Designing an antibody against a Trm112p-like protein

A lysine, flanked by an aspartate and an asparagine, sits in a loop at the heart of this site on a Trm112p-like protein from Bacteroidota. The binder is an antibody Fv. Every structure and change in binding here comes from a computer model assessing predicted interfaces, not from measurement.

Target sequence: MKKDLINKLCCPFDKNELELQIFAEDLSEDIREGILICPSCKRYYPIIHGIPIMSPDEYREKELELPIINRWKNQLKTSTVENFRVIEK

Starting design: VH: EVQLLESGGGLVQPGGSLRLSCAASGFTISSAWMSWVRQAPGKGLEWVSAITRKGKYTYYADSVKGRFTISRDNSKNTLYLQMNSLRAEDTAVYYCVKEDYKSTEESERYETSWGRGTTVTVSS VL: QSVLTQPPSVSEAPGQRVTIACSGSSSKSREYLVSWYQQLPGKAPTLLIYYNKKRPSGVSDRFSGSKSGTSASLAISGLQSEDEADYYCAAFEFMKSLDVFGGGTKVTVL

H: and L: mark the antibody's heavy and light chains, each numbered sequentially. Residues without a prefix, such as that lysine, K15, belong to the target. Each mutant is made from, and compared with, the best design so far, which changes only where stated.

1. Q: H:Y57 in CDR-H2 hydrogen-bonds to the N7 backbone and lies against N7, K8 and E17, while L:L33 in CDR-L1 touches F13 and P56. What does H:Y57Q+L:L33Y do?

A: It is predicted to bind worse. The new tyrosine keeps both leucine contacts, but the glutamine reaches only E17, and L:E31 loses its bond to S55. Either mutation could be responsible.

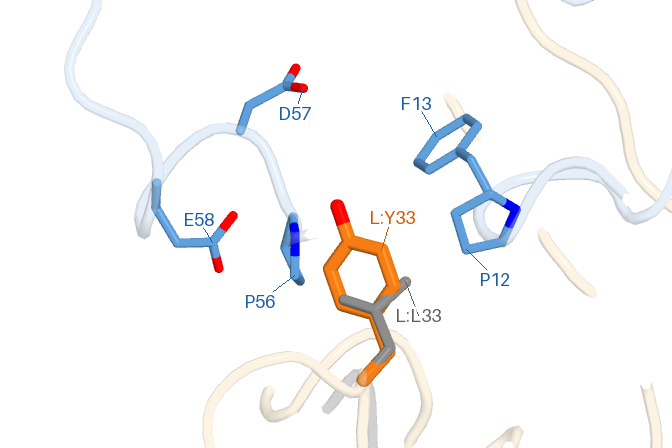
L:L33Y is shown near P12, F13 and P56, with the old side chain gray, the new one orange and target residues blue. Each close-up shows one of several predicted models, with close polar atoms joined by dashes; the description keeps to bonds found in a majority of the models.

2. Q: H:W33 in CDR-H1 rests on C10 and K15. L:R30 grazes Y59, and L:N52 grazes E58 and Y59. How does H:W33D+L:R30W+L:N52W fare?

A: It ranks far lower, and no reliable complex emerges. Replacing a central ring with a small acid is a plausible cause, though two bulky additions at the rim cloud the picture.

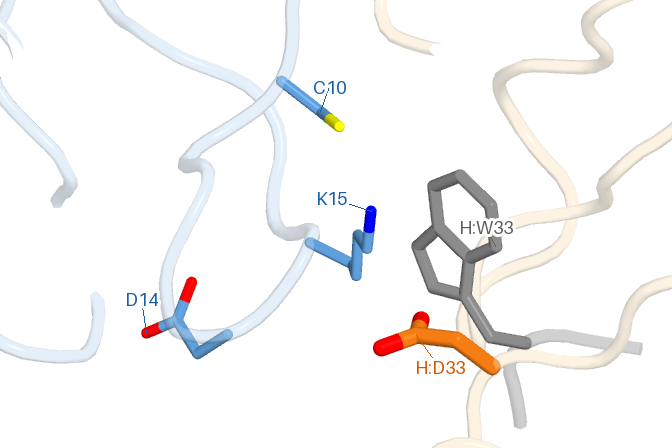
H:W33D is shown with C10, D14 and K15.

3. Q: What happens with H:W33A alone, at the position covering C10 and K15?

A: Predicted binding is much weaker, with no dependable placement on the target. A methyl group probably cannot replace the broad ring supporting the hydrocarbon stem of K15.

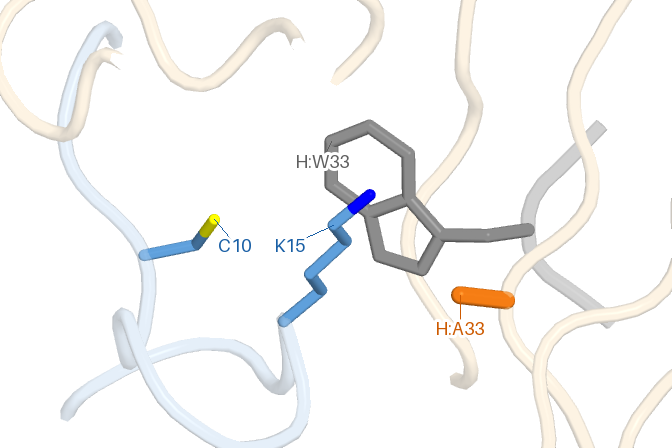
H:W33A is shown with C10 and K15.

4. Q: H:Y59 in CDR-H2 hydrogen-bonds to the K8 backbone and touches C10. What follows from H:Y59K?

A: The mutation is predicted to diminish binding. Lysine only brushes N7 and K8, and H:E108 slips off F13. Tyrosine seems to supply a ring and a precisely placed hydroxyl that a flexible chain cannot imitate.

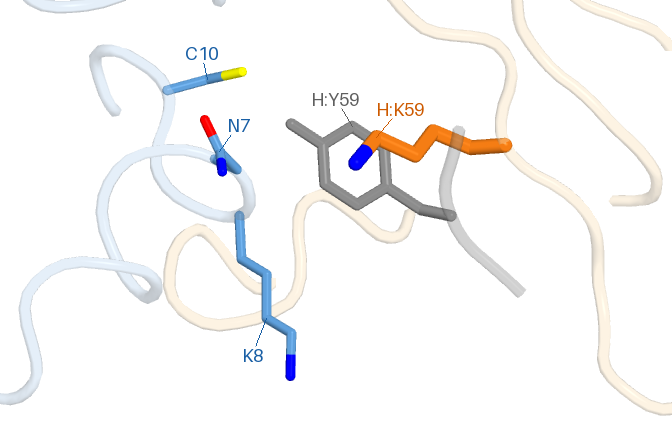
H:Y59K is shown with N7, K8 and C10.

5. Q: L:L33 leans on F13 and P56. What is the effect of L:L33P?

A: This mutant ranks lower. Proline keeps F13 but misses P56. Its CDR-L1 neighbours find new contacts, while H:Y59 leaves C10 and H:E108 leaves F13. Leucine's shape and ordinary backbone probably fit this nonpolar patch better.

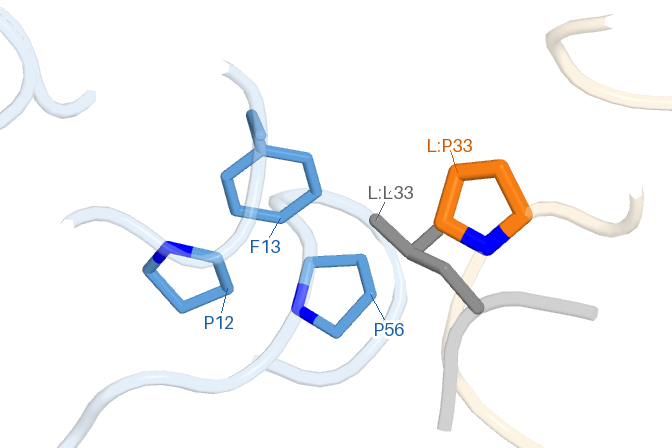
L:L33P is shown with P12, F13 and P56.

6. Q: L:E31 touches and hydrogen-bonds to S55, close to where L:L33 meets F13 and P56. How does L:E31L+L:L33I compare?

A: Predicted binding is weaker. L:L31 has no lasting contact, while L:I33 keeps both partners and adds P12. Farther away, L:D99 loses its salt bridge to K15 and H:Y59 leaves C10, so the cost may be indirect.

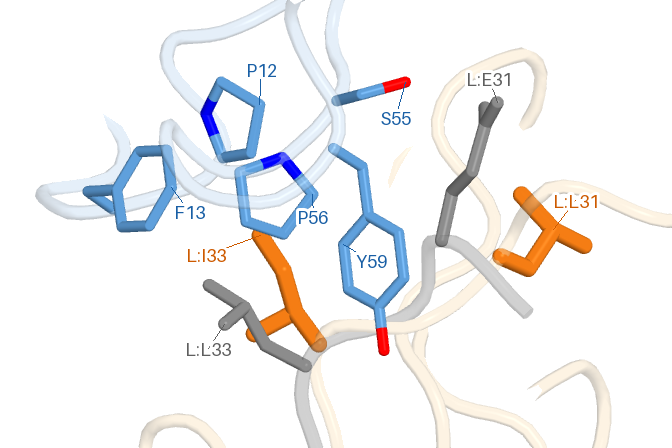
L:E31L+L:L33I is shown with P12, F13, S55 and P56.

7. Q: H:T52 hydrogen-bonds to E17, and H:Y57 spans N7, K8 and E17. What comes of H:T52L+H:Y57Q?

A: The pair is predicted to be very damaging, leaving the binding arrangement uncertain. Leucine cannot donate a side-chain hydrogen bond to E17, which may explain why this drop exceeds that of mutant 1, although H:T52L is never tested alone.

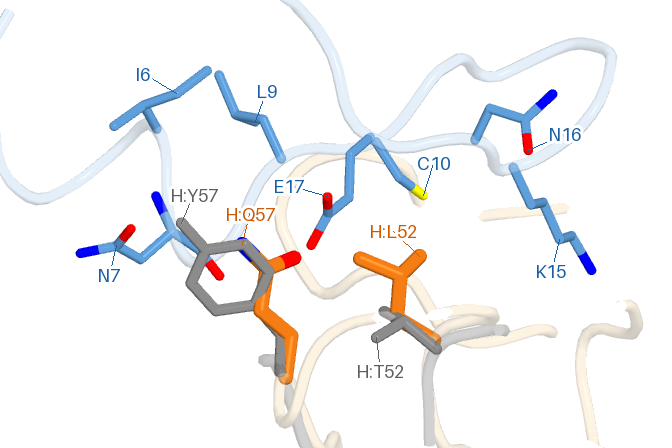
H:T52L+H:Y57Q is shown with N7, K15, N16 and E17.

8. Q: H:Y59 bonds to the K8 backbone and touches C10, L:Y51 bonds to the F13 backbone and lies against that residue, and L:S97 skims K8 and C10. What does H:Y59L+L:Y51V+L:S97T do?

A: It is predicted to bind far worse, and the model cannot place it with confidence. Losing two tyrosines that each combine packing with a backbone bond is the likely reason, though their shares are unknown.

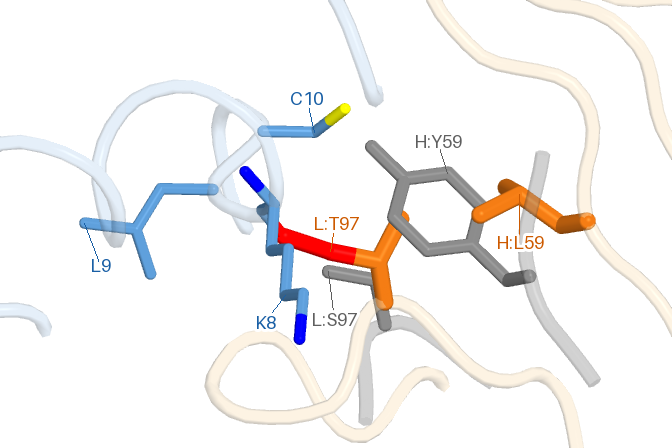
H:Y59L and L:S97T are shown with K8, L9 and C10.

9. Q: L:R30 grazes Y59, L:E31 bonds to S55, and L:N52 lies just within reach of E58 and Y59. Where does L:R30L+L:E31Q+L:N52K rank?

A: It ranks lower. L:K52 forms a salt bridge with E58 and L:Q31 meets P56, but L:L30 holds nothing steadily. L:Y32 gains contacts as L:L33 loses P56 and H:E108 loses F13. The new charge pair apparently cannot pay for the rearrangement.

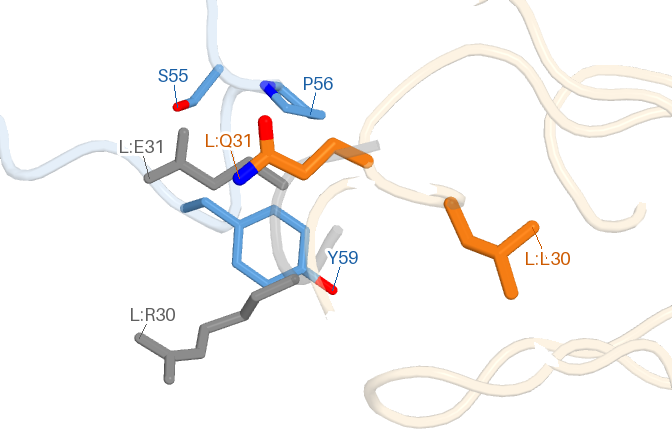
L:R30L and L:E31Q are shown with S55, P56 and Y59.

10. Q: L:F94 in CDR-L3 sits against P12 and M54. What is the result of L:F94D?

A: Predicted binding is far weaker, and no convincing complex forms. Proline and methionine offer a greasy surface, where a carboxylate would probably shed water without finding a polar partner.

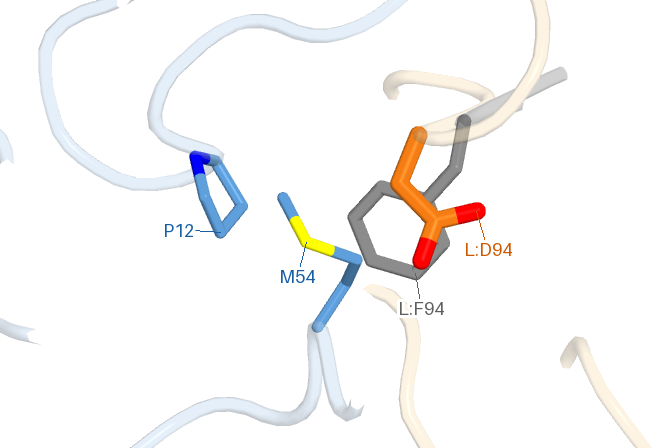
L:F94D is shown with P12 and M54.

11. Q: H:Y57 covers N7, K8 and E17, H:S103 in CDR-H3 has no stable contact, and L:E31 bonds to S55. How does H:Y57D+H:S103F+L:E31I fare?

A: The set is predicted to be tolerated, ranking about level. H:D57 sits near the like-charged E17 and L:I31 makes no steady contact, but H:F103 settles against F13, D14 and C41. Gains and losses may cancel.

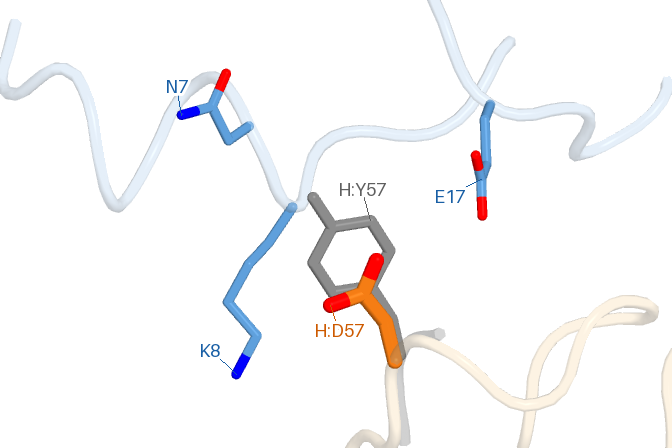
H:Y57D is shown with N7, K8 and E17.

12. Q: L:R30 lightly touches Y59, and L:F92 in CDR-L3 nestles against P12 and K15. What does L:R30E+L:F92W do?

A: It is predicted to diminish binding sharply, with no trustworthy docked structure. Tryptophan may be too large for the space beside K15, but the charge reversal at L:R30 could also contribute.

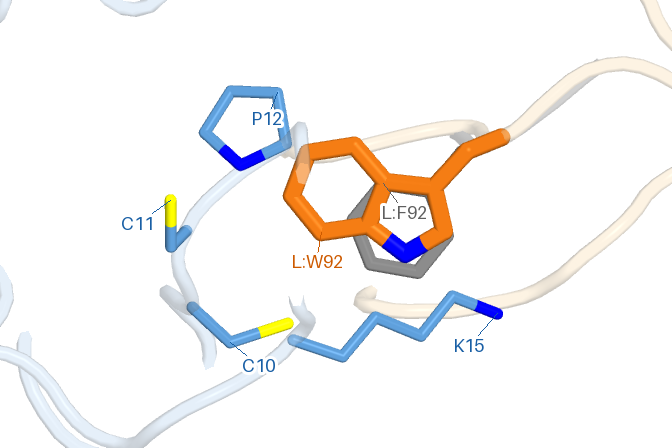
L:F92W is shown with C10, C11, P12 and K15.

13. Q: H:R53 hydrogen-bonds to N16 and the D14 backbone, and L:F94 touches P12 and M54. What happens with H:R53H+L:F94V?

A: Predicted binding is essentially unchanged. Histidine simply rests on N16, H:K56 gains a backbone bond to E17, and valine keeps both of the phenylalanine's partners. Set beside mutant 10, this suggests that the patch needs nonpolar character more than an aromatic ring.

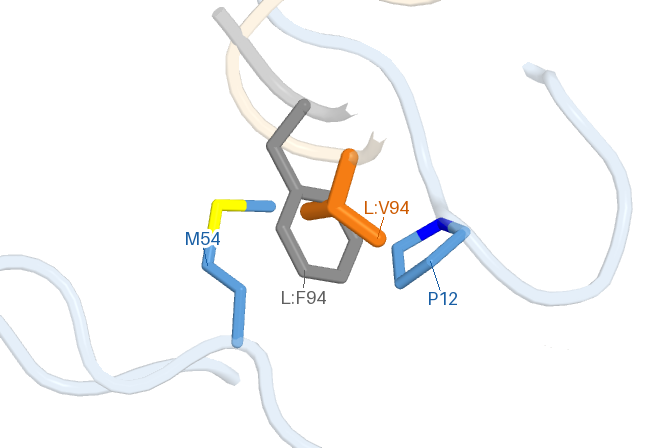
L:F94V is shown with P12 and M54.

14. Q: L:E31 lies against S55 and hydrogen-bonds to it. What is the effect of L:E31G?

A: It is predicted to boost binding and becomes the best design so far. Glycine only skims S55 and P56, while the distant H:T58 gains a backbone bond to K8. The local contacts do not explain the gain; a freer, less crowded loop may let the antibody seat better.

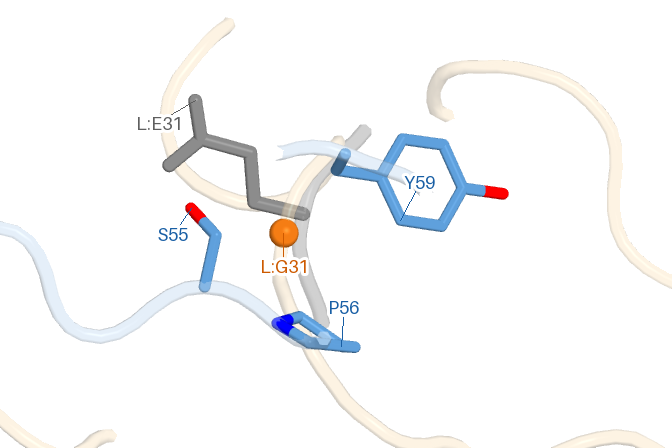
L:E31G is shown with S55, P56 and Y59.

15. Q: H:Y59 now touches K8 and C10 while bonding to the K8 backbone, L:R30 rests on Y59, and L:F92 meets P12 and K15. How does H:Y59W+L:R30A+L:F92E compare?

A: It ranks much lower. L:E92 forms a salt bridge with K15, but H:W59 and L:A30 hardly reach the target. The bonds from H:T52 to E17 and H:T58 to K8 also vanish. New polar contacts seemingly cannot replace the lost fit.

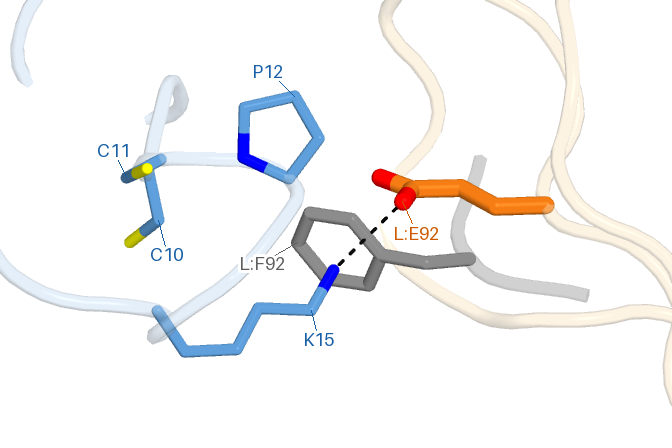
L:F92E is shown with C10, C11, P12 and K15.

16. Q: H:E99 in CDR-H3 lies along K15 and forms a salt bridge with it. What follows from H:E99V?

A: The mutant is predicted to bind worse. Valine still touches K15, and H:Y110 adds a hydrogen bond to it, but neither supplies a negative charge. This enclosed lysine probably benefits from the acid's countercharge.

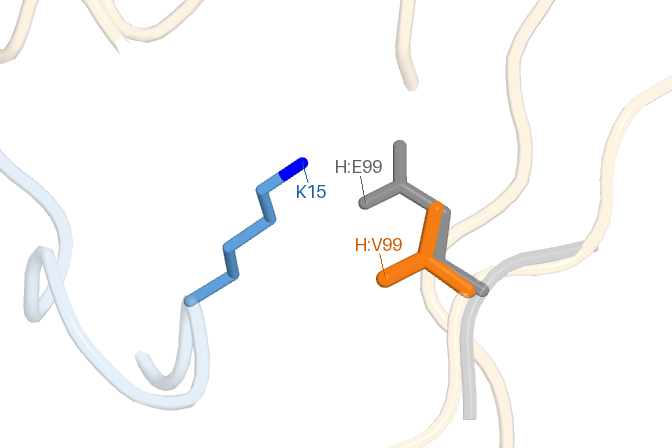
H:E99V is shown with K15.

17. Q: H:W33 covers C10 and K15, L:F94 currently touches M54, and L:M95 touches M1. What does H:W33F+L:F94P+L:M95L do?

A: The trio is predicted to be advantageous and is carried forward. H:F33 keeps a ring against K15, L:P94 meets P12 and M54, and L:L95 reaches P52. H:E108 also gains a salt bridge with R85. Closer nonpolar packing may be the reason, though no single mutation can take the credit.

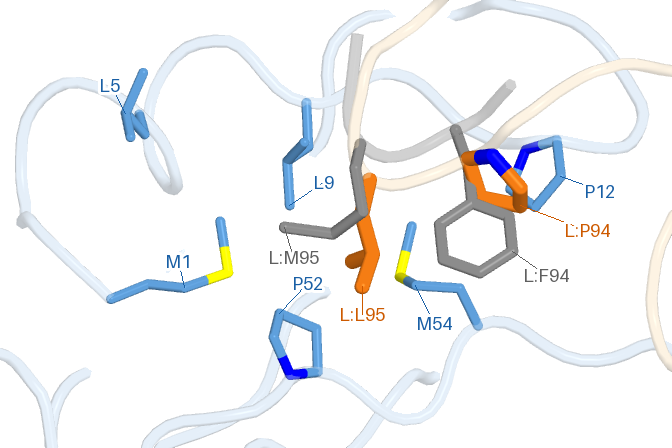
L:F94P and L:M95L are shown with M1, P12, P52 and M54.

18. Q: H:K54 in CDR-H2 lies against E17, and H:Y101 in CDR-H3 against F13 and D14. How does H:K54S+H:Y101P fare?

A: Predicted binding is stronger, and both mutations are kept. Serine hydrogen-bonds to E17, and proline touches F13, D14 and K15. H:R53 and H:Y110 gain bonds to K15, while at R43 a hydrogen bond from H:S103 replaces the salt bridge from H:E108. The smaller pair may let both loops draw closer.

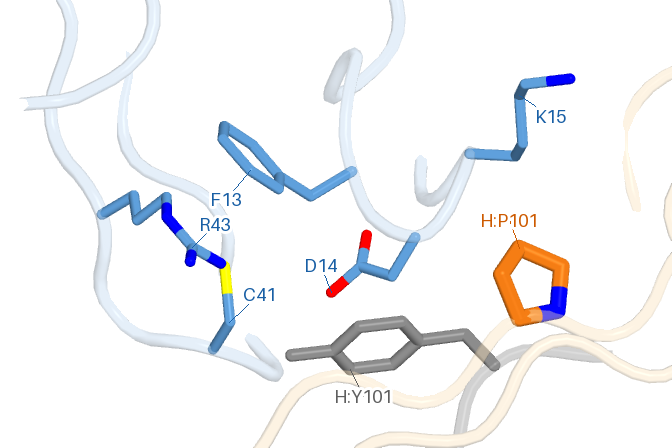
H:Y101P is shown with F13, D14, K15, C41 and R43.

Mutant 18 is the best design overall, carrying H:W33F+H:K54S+H:Y101P+L:E31G+L:F94P+L:M95L. It ranks far higher than the start, and its interface is predicted with confidence.

Final design: VH: EVQLLESGGGLVQPGGSLRLSCAASGFTISSAFMSWVRQAPGKGLEWVSAITRSGKYTYYADSVKGRFTISRDNSKNTLYLQMNSLRAEDTAVYYCVKEDPKSTEESERYETSWGRGTTVTVSS VL: QSVLTQPPSVSEAPGQRVTIACSGSSSKSRGYLVSWYQQLPGKAPTLLIYYNKKRPSGVSDRFSGSKSGTSASLAISGLQSEDEADYYCAAFEPLKSLDVFGGGTKVTVL

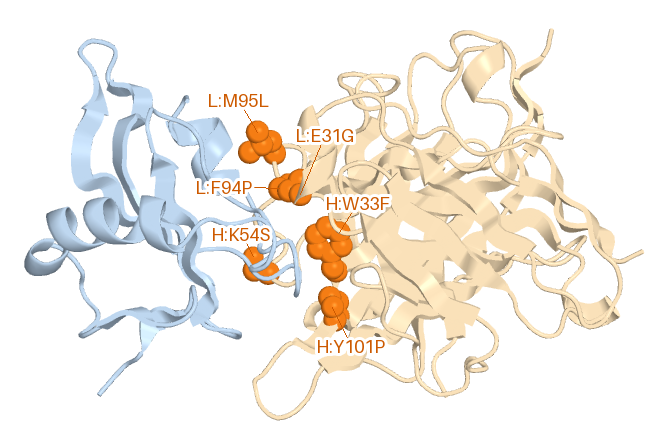
The whole final complex is shown with the target pale blue, the binder pale orange and the side chains that differ from the start as orange spheres.

What does this target want from a binder? The predictions favor enclosing K15 with an aromatic ring at H:33, an acid at H:99 and phenylalanine at L:92. The best model also has small hydroxyl side chains at H:52 and H:54 for E17, tyrosines at H:57, H:59 and L:51 for the backbone of N7, K8 and F13, and proline at H:101 against the central loop. Around P12, F13, P52, M54 and P56, the predictions favor compact nonpolar residues at L:94 and L:95 and leucine at L:33, with glycine nearby at L:31.

The clearest things to avoid, each predicted from a single mutation, are alanine at H:33, aspartate at L:94, lysine at H:59, proline at L:33 and valine at H:99. Preferences seen only in combinations are less certain, but they argue against giving up close packing for an extra salt bridge.